# Nanobody variants against the Providencia PanD regulatory factor

Target, the PanD regulatory factor from Providencia (possibly a single domain of it): MKLTIIPLVDPTEQQYLDLYKIWTDQTRNHVDDLLKSEQKIYAARFNDRLLGAAKVQINHQQGIISHFLIREITRRRGVGLYLLDEICRQQPQVTHWLFSLEDVTDTNKNILIPFLLACGFTETANENQWEKRV

Starting nanobody, with each chain numbered sequentially: QVQLQESGGGLVQAGGSLRLSCTTSGFGFELLALSWFRQAPGEEREFVGAIMRLRGNTYYADSVKGRFTISRDNAKNTFYLQMNSLKTEDTAVYYCAARARDLRTGIQTYYWGQGTQVTVSS

Modelled complex:
Amino acid sequence: MKLTIIPLVDPTEQQYLDLYKIWTDQTRNHVDDLLKSEQKIYAARFNDRLLGAAKVQINHQQGIISHFLIREITRRRGVGLYLLDEICRQQPQVTHWLFSLEDVTDTNKNILIPFLLACGFTETANENQWEKRV
Amino acid sequence: QVQLQESGGGLVQAGGSLRLSCTTSGFGFELLALSWFRQAPGEEREFVGAIMRLRGNTYYADSVKGRFTISRDNAKNTFYLQMNSLKTEDTAVYYCAARARDLRTGIQTYYWGQGTQVTVSS
């Protein structure tokens, strides 16, 4: 078992295909534009396949996580928590994390909120935005 | 500092009910959320549910949704976990955990209780 969290830098053809299964509304061009920008993609990889992904933007000591998704075939208790924890751990300079639920369905919110709470996130005044200060 | 004390654990037959309490004390902090976690022997700690300060929203793990309810009594500084339709799989040490912000520094930290044992027999 080799579940790892990786930043996508130069995706392989299989990784582009896997990412499309995770983010069905994101074209290859959109992904390529994101990779050329200040934003990062973190992905959960198992046996050379991507099971989940998130967009991450870092502005000094603030990090914003969005489009956080895990493929439905993945058990929800492990991969989601590991992806969220590892994103935060790999950016030790960040003292204020924001997590956006703007692009998340109500069904997926119910799946994600336990992971957010386990990682120390709490609600803000904006109900679609959660935060963690370190 | 925030101090937490769980109570109400014990032995109960499957299908039964039990109510856990978590009494909070301390000052100089803003309580942001109160969560319940559980841990069975040899297993990782598992999220059970939480209640948020800001709007009072509650959230539950799928394994307990519809059976467990979190509530609070502000007059007693106490949070409750009502556990109904208990299963043998619910056997664990239950912990309350508070996410709190230090009003002087703004730093947020989890504070943990000592745990209370819940045992569900068949």

All structures and binding effects described here are computed, and none is measured.

## Step 1

The nanobody takes R to H at position 55, Y to R at position 59 and R to G at position 99, and computed binding goes down. In the starting design, CDR2 residues R55 and Y59 both engage target E123, by a salt bridge and a hydrogen bond respectively. R99, in CDR3, hydrogen-bonds to the target backbone at G120 and R133. The variant cannot be placed reliably, so its contacts are unknown, and the starting design remains the running best.

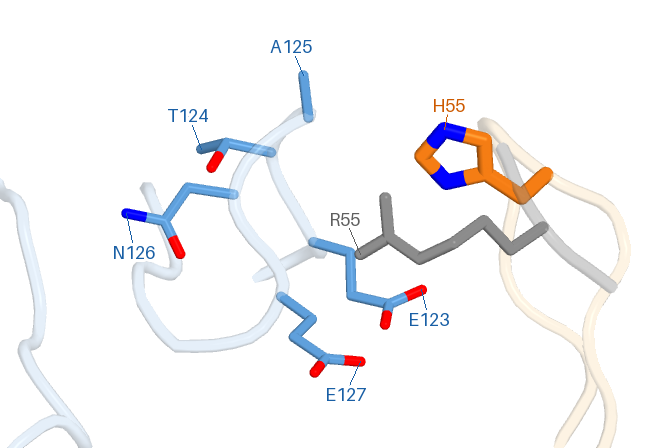
R to H at position 55, with the old side chain gray, the new one orange and target residues E123 to E127 blue. The close-ups each come from a single predicted structure, whose polar contacts are dashed; a bond that most other predictions lack is treated as absent in the text.

## Step 2

With L to D at position 54, Y to F at position 59 and R to Y at position 99, predicted affinity is much lower. Binder L54, in CDR2, originally rests against target T124. The new arrangement is uncertain, but aspartate may be unwelcome near target E123, and phenylalanine lacks the hydroxyl that binder Y59 offers that glutamate.

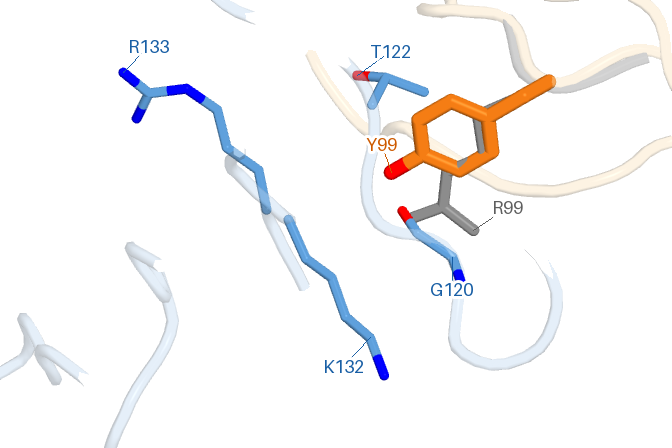
R to Y at position 99, overlaid on the earlier pose beside target G120, T122, K132 and R133.

## Step 3

Combining M to L at position 52, R to Y at position 99 and Q to W at position 108 makes the modelled interaction much weaker. Binder M52 (CDR2) lies against target L117, T122, E123 and W130, while binder Q108 (CDR3) touches target R133. The added rings might crowd CDR3, though there is no dependable structure to confirm it.

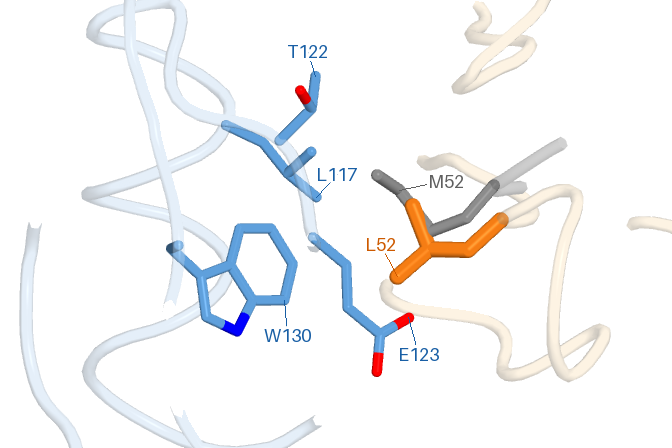
M to L at position 52, with target L117, T122, E123 and W130.

## Step 4

The substitutions are R to K at position 99 and Q to S at position 108, and predicted affinity is lower. Lysine keeps the charge but may not reproduce arginine's hydrogen bonds to the target backbone, and serine has less reach toward target R133. Both ideas are tentative because the variant's placement is unresolved.

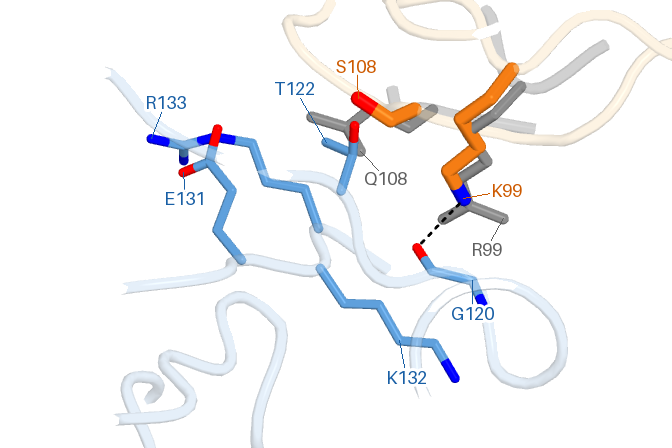
R to K at position 99 and Q to S at position 108, near target G120, T122 and R133.

## Step 5

CDR2 receives M to G at position 52, R to H at position 55 and N to L at position 57. Computed binding goes down sharply. Each original residue touches target E123, binder N57 through a hydrogen bond. No trustworthy complex emerges, plausibly because so much of that glutamate's support goes at once.

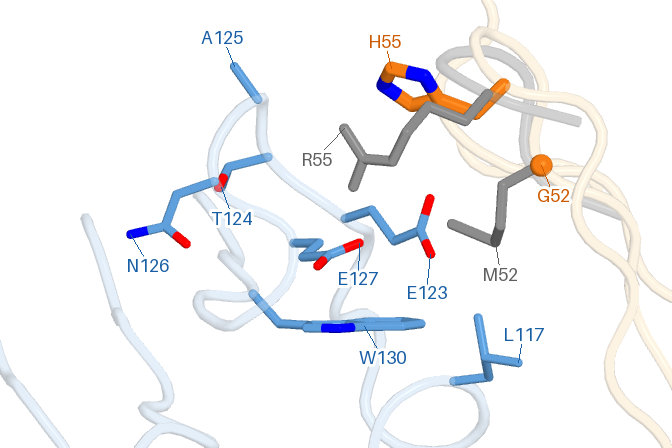
R to H at position 55 and M to G at position 52, superimposed on the earlier pose with target L117, E123 and W130.

## Step 6

After A to W at position 50 and M to H at position 52, the modelled interaction gets far weaker. Binder A50 (CDR2) and M52 both originally touch target L117. Tryptophan may be too bulky for the space alanine occupies, although where the new side chains settle is unclear.

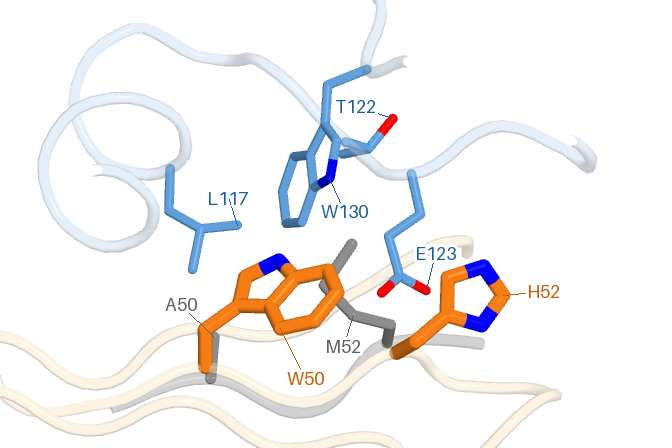
M to H at position 52 and A to W at position 50, set on the earlier pose with target L117, T122, E123 and W130.

## Step 7

This step makes R to I at position 55, Y to M at position 59 and R to W at position 99, and predicted affinity is far lower. Side chains that bond to target E123 and the target backbone all become largely hydrophobic. Lost polar contacts are a reasonable guess, with no reliable geometry to test it.

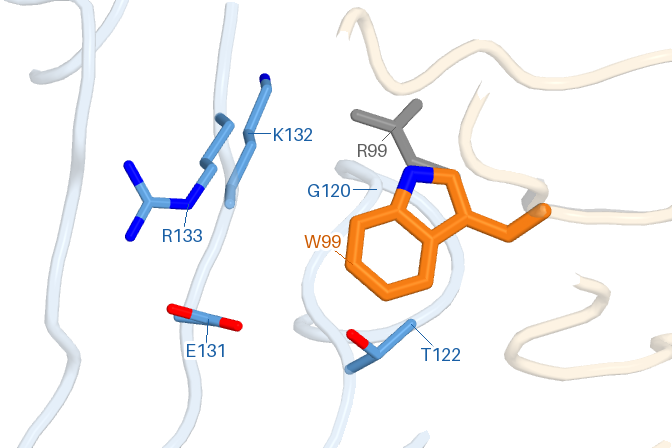
R to W at position 99, overlaid on the earlier pose near target G120, T122 and R133.

## Step 8

Y to N at position 59, R to Y at position 99 and Y to F at position 110 send computed binding steeply down. The ring of binder Y59 covers target I113, L117 and W130, and binder Y110 (CDR3) hydrogen-bonds to the backbone of target L117. The new contacts are undetermined, but asparagine offers less hydrophobic surface and phenylalanine has no hydroxyl.

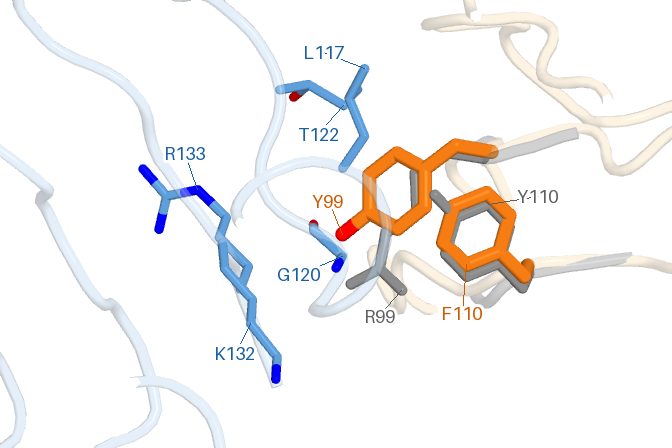
R to Y at position 99 and Y to F at position 110, placed on the earlier pose with target L117, G120 and R133.

## Step 9

With M to K at position 52, R to Y at position 55 and Y to I at position 59, the modelled interaction is much weaker. The variant has no clear binding mode. Lysine could bring a charge against target L117 and W130, where methionine sits, while the other substitutions remove existing partners of target E123.

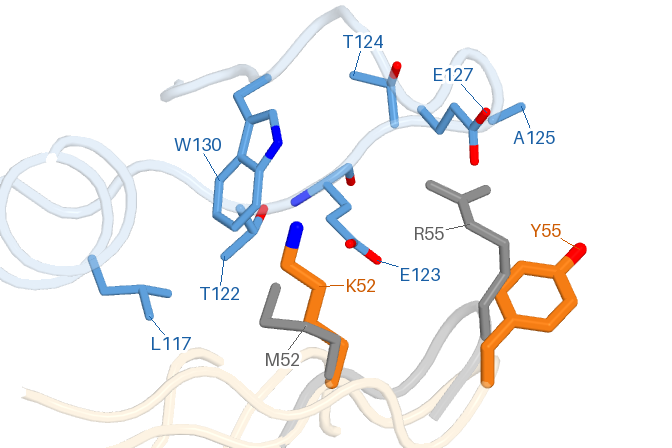
R to Y at position 55 and M to K at position 52, superimposed on the earlier pose with target L117, E123, E127 and W130.

## Step 10

Next come Y to W at position 59, Q to L at position 108 and Y to H at position 110, and predicted affinity is much lower. The binder's tyrosines hydrogen-bond to target E123 and the backbone of target L117. Different rings would probably misplace those donors, though the modelled complex is too uncertain to tell.

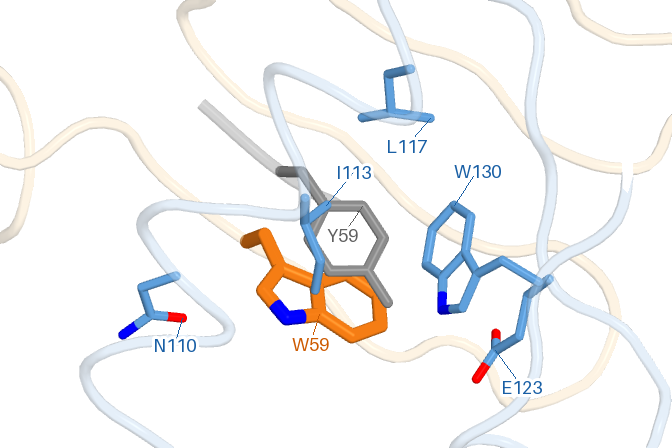
Y to W at position 59, among target N110, I113, L117, E123 and W130.

## Step 11

Pairing R to L at position 55 with Q to V at position 108 drives computed binding far down. Besides its salt bridge, binder R55 hydrogen-bonds to the target backbone at T124 and A125 and touches target E127. A leucine side chain cannot form such bonds, but without a credible structure its effect is inseparable from valine's.

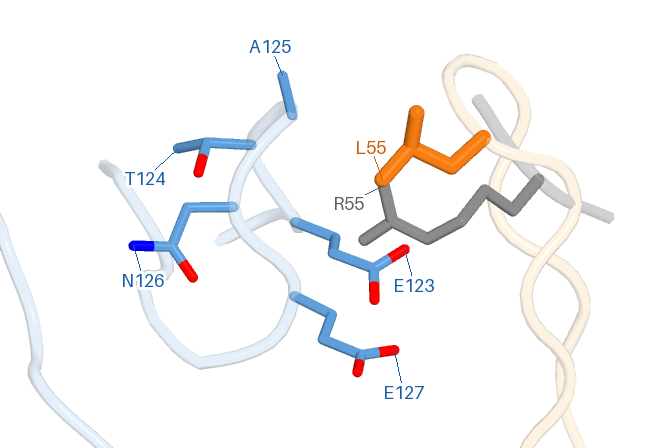
R to L at position 55, beside target E123 to E127.

## Step 12

R to Y at position 55, R to N at position 99 and Q to W at position 108 leave the modelled interaction far weaker. The arginines that bond around target E123 and G120 are both replaced, and a large ring replaces the glutamine beside target R133. The variant's orientation is doubtful, so contacts cannot identify the cause.

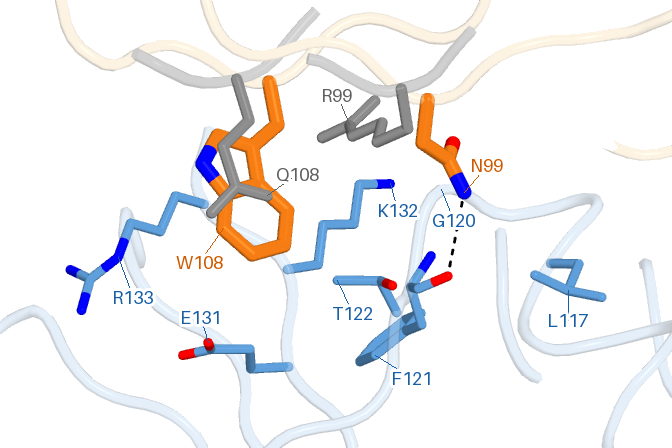
Q to W at position 108 and R to N at position 99, with target G120, T122 and R133.

## Step 13

The nanobody takes L to I at position 32, M to T at position 52 and R to L at position 99, and predicted affinity is much higher. This variant becomes the running best.

In CDR1, I32 touches target T122 as leucine does. Binder T52 gives up methionine's contacts with target L117, T122 and W130 but gains a hydrogen bond to target E123. Binder L99 stays against target G120 without arginine's hydrogen bonds. Elsewhere, framework F47 reaches target A118, and binder R55 exchanges its salt bridge with target E123 for close contact and a backbone hydrogen bond.

A small hydroxyl-bearing side chain may suit the glutamate better than methionine does, but no substitution is isolated here. Arginine at position 99 is evidently dispensable in this combination, a caution against blaming its loss for earlier declines.

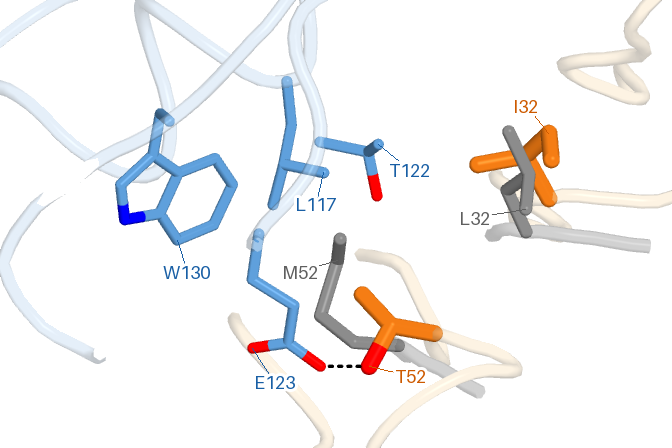
M to T at position 52 and L to I at position 32, with target L117, T122, E123 and W130.

## Step 14

On the new running best, R to F at position 55, R to D at position 101 and I to V at position 107 bring computed binding sharply down. Binder F55 still lies along target E123 to A125, but arginine's hydrogen bonds are gone, and binder L54 loses target T124. In CDR3, R101 only grazes target R133 and D101 makes no lasting contact, while V107 keeps isoleucine's contact with target V134. The lost bonds at position 55 seem the likeliest cause.

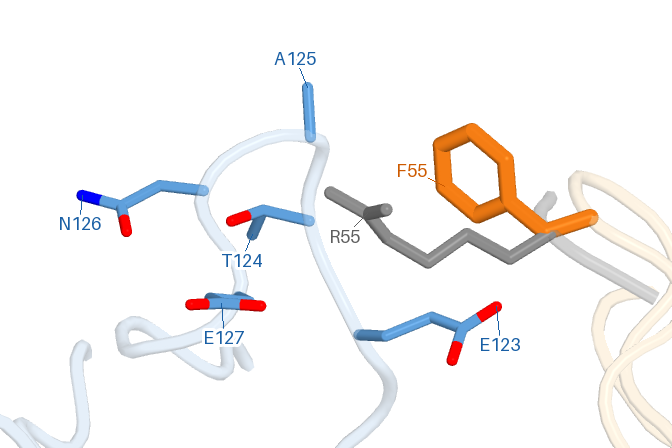
R to F at position 55, alongside target E123 to E127.

## Step 15

With I to L at position 32, L to R at position 54 and Q to N at position 108, predicted affinity is essentially unchanged, and the running best stays. Binder L32 still meets target T122, and binder R54 touches target E123 as well as T124. Binder N108 keeps glutamine's hydrogen bonds to the target backbone at G120 and R133, but leans on target K132 instead of R133. Target A118 swaps binder F47 for Y110, and binder A50 loses target L117. These gains and losses may cancel.

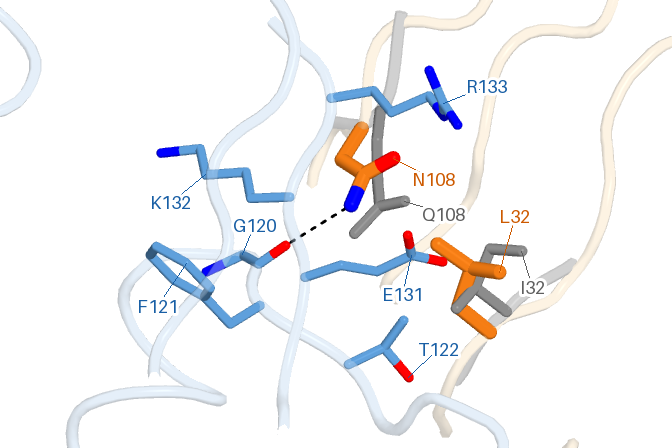
Q to N at position 108 and I to L at position 32, near target G120 to T122 and E131 to R133.

## Step 16

I to Y at position 107 and Q to N at position 108 make the modelled interaction much weaker. Binder Y107 still touches target V134. Binder N108 retains the main-chain bond with target R133 but this time loses the bond to target G120. Binder F47 and A50 part from target A118 and L117 respectively, and binder R55 loses its backbone bond to target E123. Since asparagine is tolerated in step 15, the bulky tyrosine, alone or with it, may shift the nanobody.

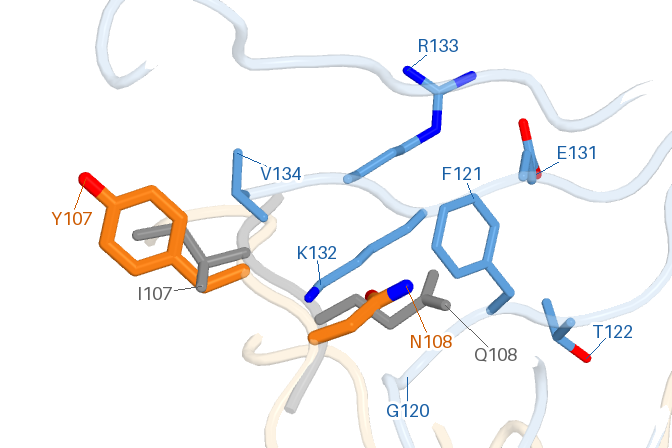
Q to N at position 108 and I to Y at position 107, with target G120, R133 and V134.

## Step 17

After I to L at position 32 and N to S at position 57, computed binding goes up, and both substitutions join the running best. Binder L32 keeps the contact with target T122. Binder S57 only brushes target E123, losing asparagine's hydrogen bond, but binder R55 regains its salt bridge there while no longer resting on target A125. Binder R101 also settles against target R133. Serine may leave arginine more room at the glutamate, though its effect is not tested alone.

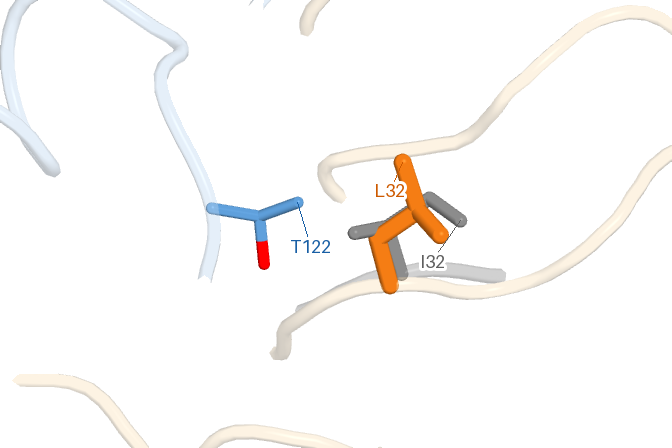
I to L at position 32, next to target T122.

## Step 18

The substitutions are A to W at position 50, Y to Q at position 59 and G to Q at position 106, and predicted affinity is far lower. Binder W50 spreads from alanine's contact with target L117 onto I113 and W130, the patch binder Y59 otherwise covers. Binder Q59 loses the bond to target E123, instead bonding to the backbone of target N110 and touching target P114. Position 106, in CDR3, only skims target R133 either way.

Although binder S57 gains a hydrogen bond to target E123, framework F37 and F47 both lose target A118, and F47 also loses target L117. Tryptophan may be wedging the framework away from the helix. These substitutions are not kept.

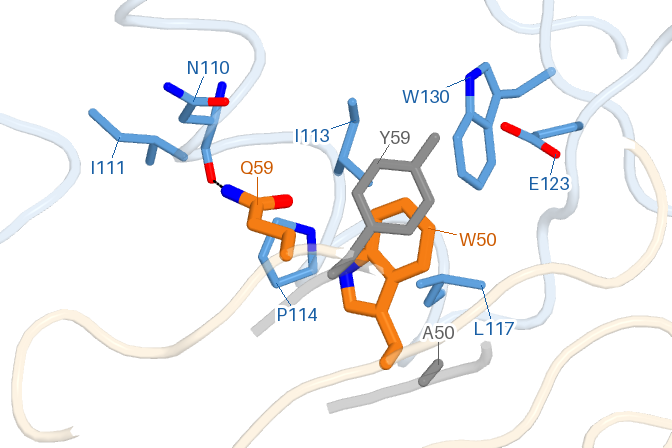
Y to Q at position 59 and A to W at position 50, with target N110, I113, P114, L117, E123 and W130.

## The best design and what the target favors

The best design overall comes from step 17: QVQLQESGGGLVQAGGSLRLSCTTSGFGFELLALSWFRQAPGEEREFVGAITRLRGSTYYADSVKGRFTISRDNAKNTFYLQMNSLKTEDTAVYYCAALARDLRTGIQTYYWGQGTQVTVSS

It differs from the start by T52, S57 and L99, with much higher predicted affinity and a confidently modelled interface.

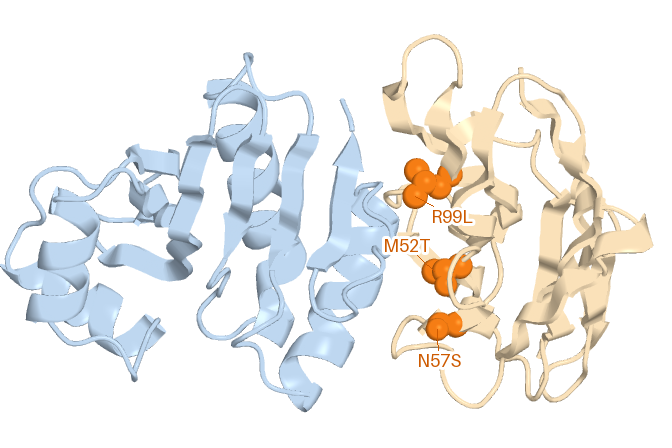
The whole final complex, with the target pale blue, the binder pale orange and side chains that differ from the start as orange spheres.

The predictions favor hydrophobic cover over target I113, P114, L117, A118 and W130, supplied by binder F37, F47 and Y59 with a small A50. Around target E123 they favor hydrogen-bond donors and a positive charge: binder T52, Y59 and R55, beside a small S57.

Near target G120 and T122, aliphatic residues fit binder positions 32 and 99. The target's exposed backbone takes polar partners, with binder Y110 bonding to target L117 and binder Q108 to target G120, E131 and R133. Binder R101 forms a salt bridge with target E131, though it sits near the like charge of target R133.

The predictions disfavor variants that replace binder R55, Y59 or Y110, or put large aromatic residues at positions 50, 99, 107 or 108. Every step changes several residues together, so these preferences for individual positions remain inferences.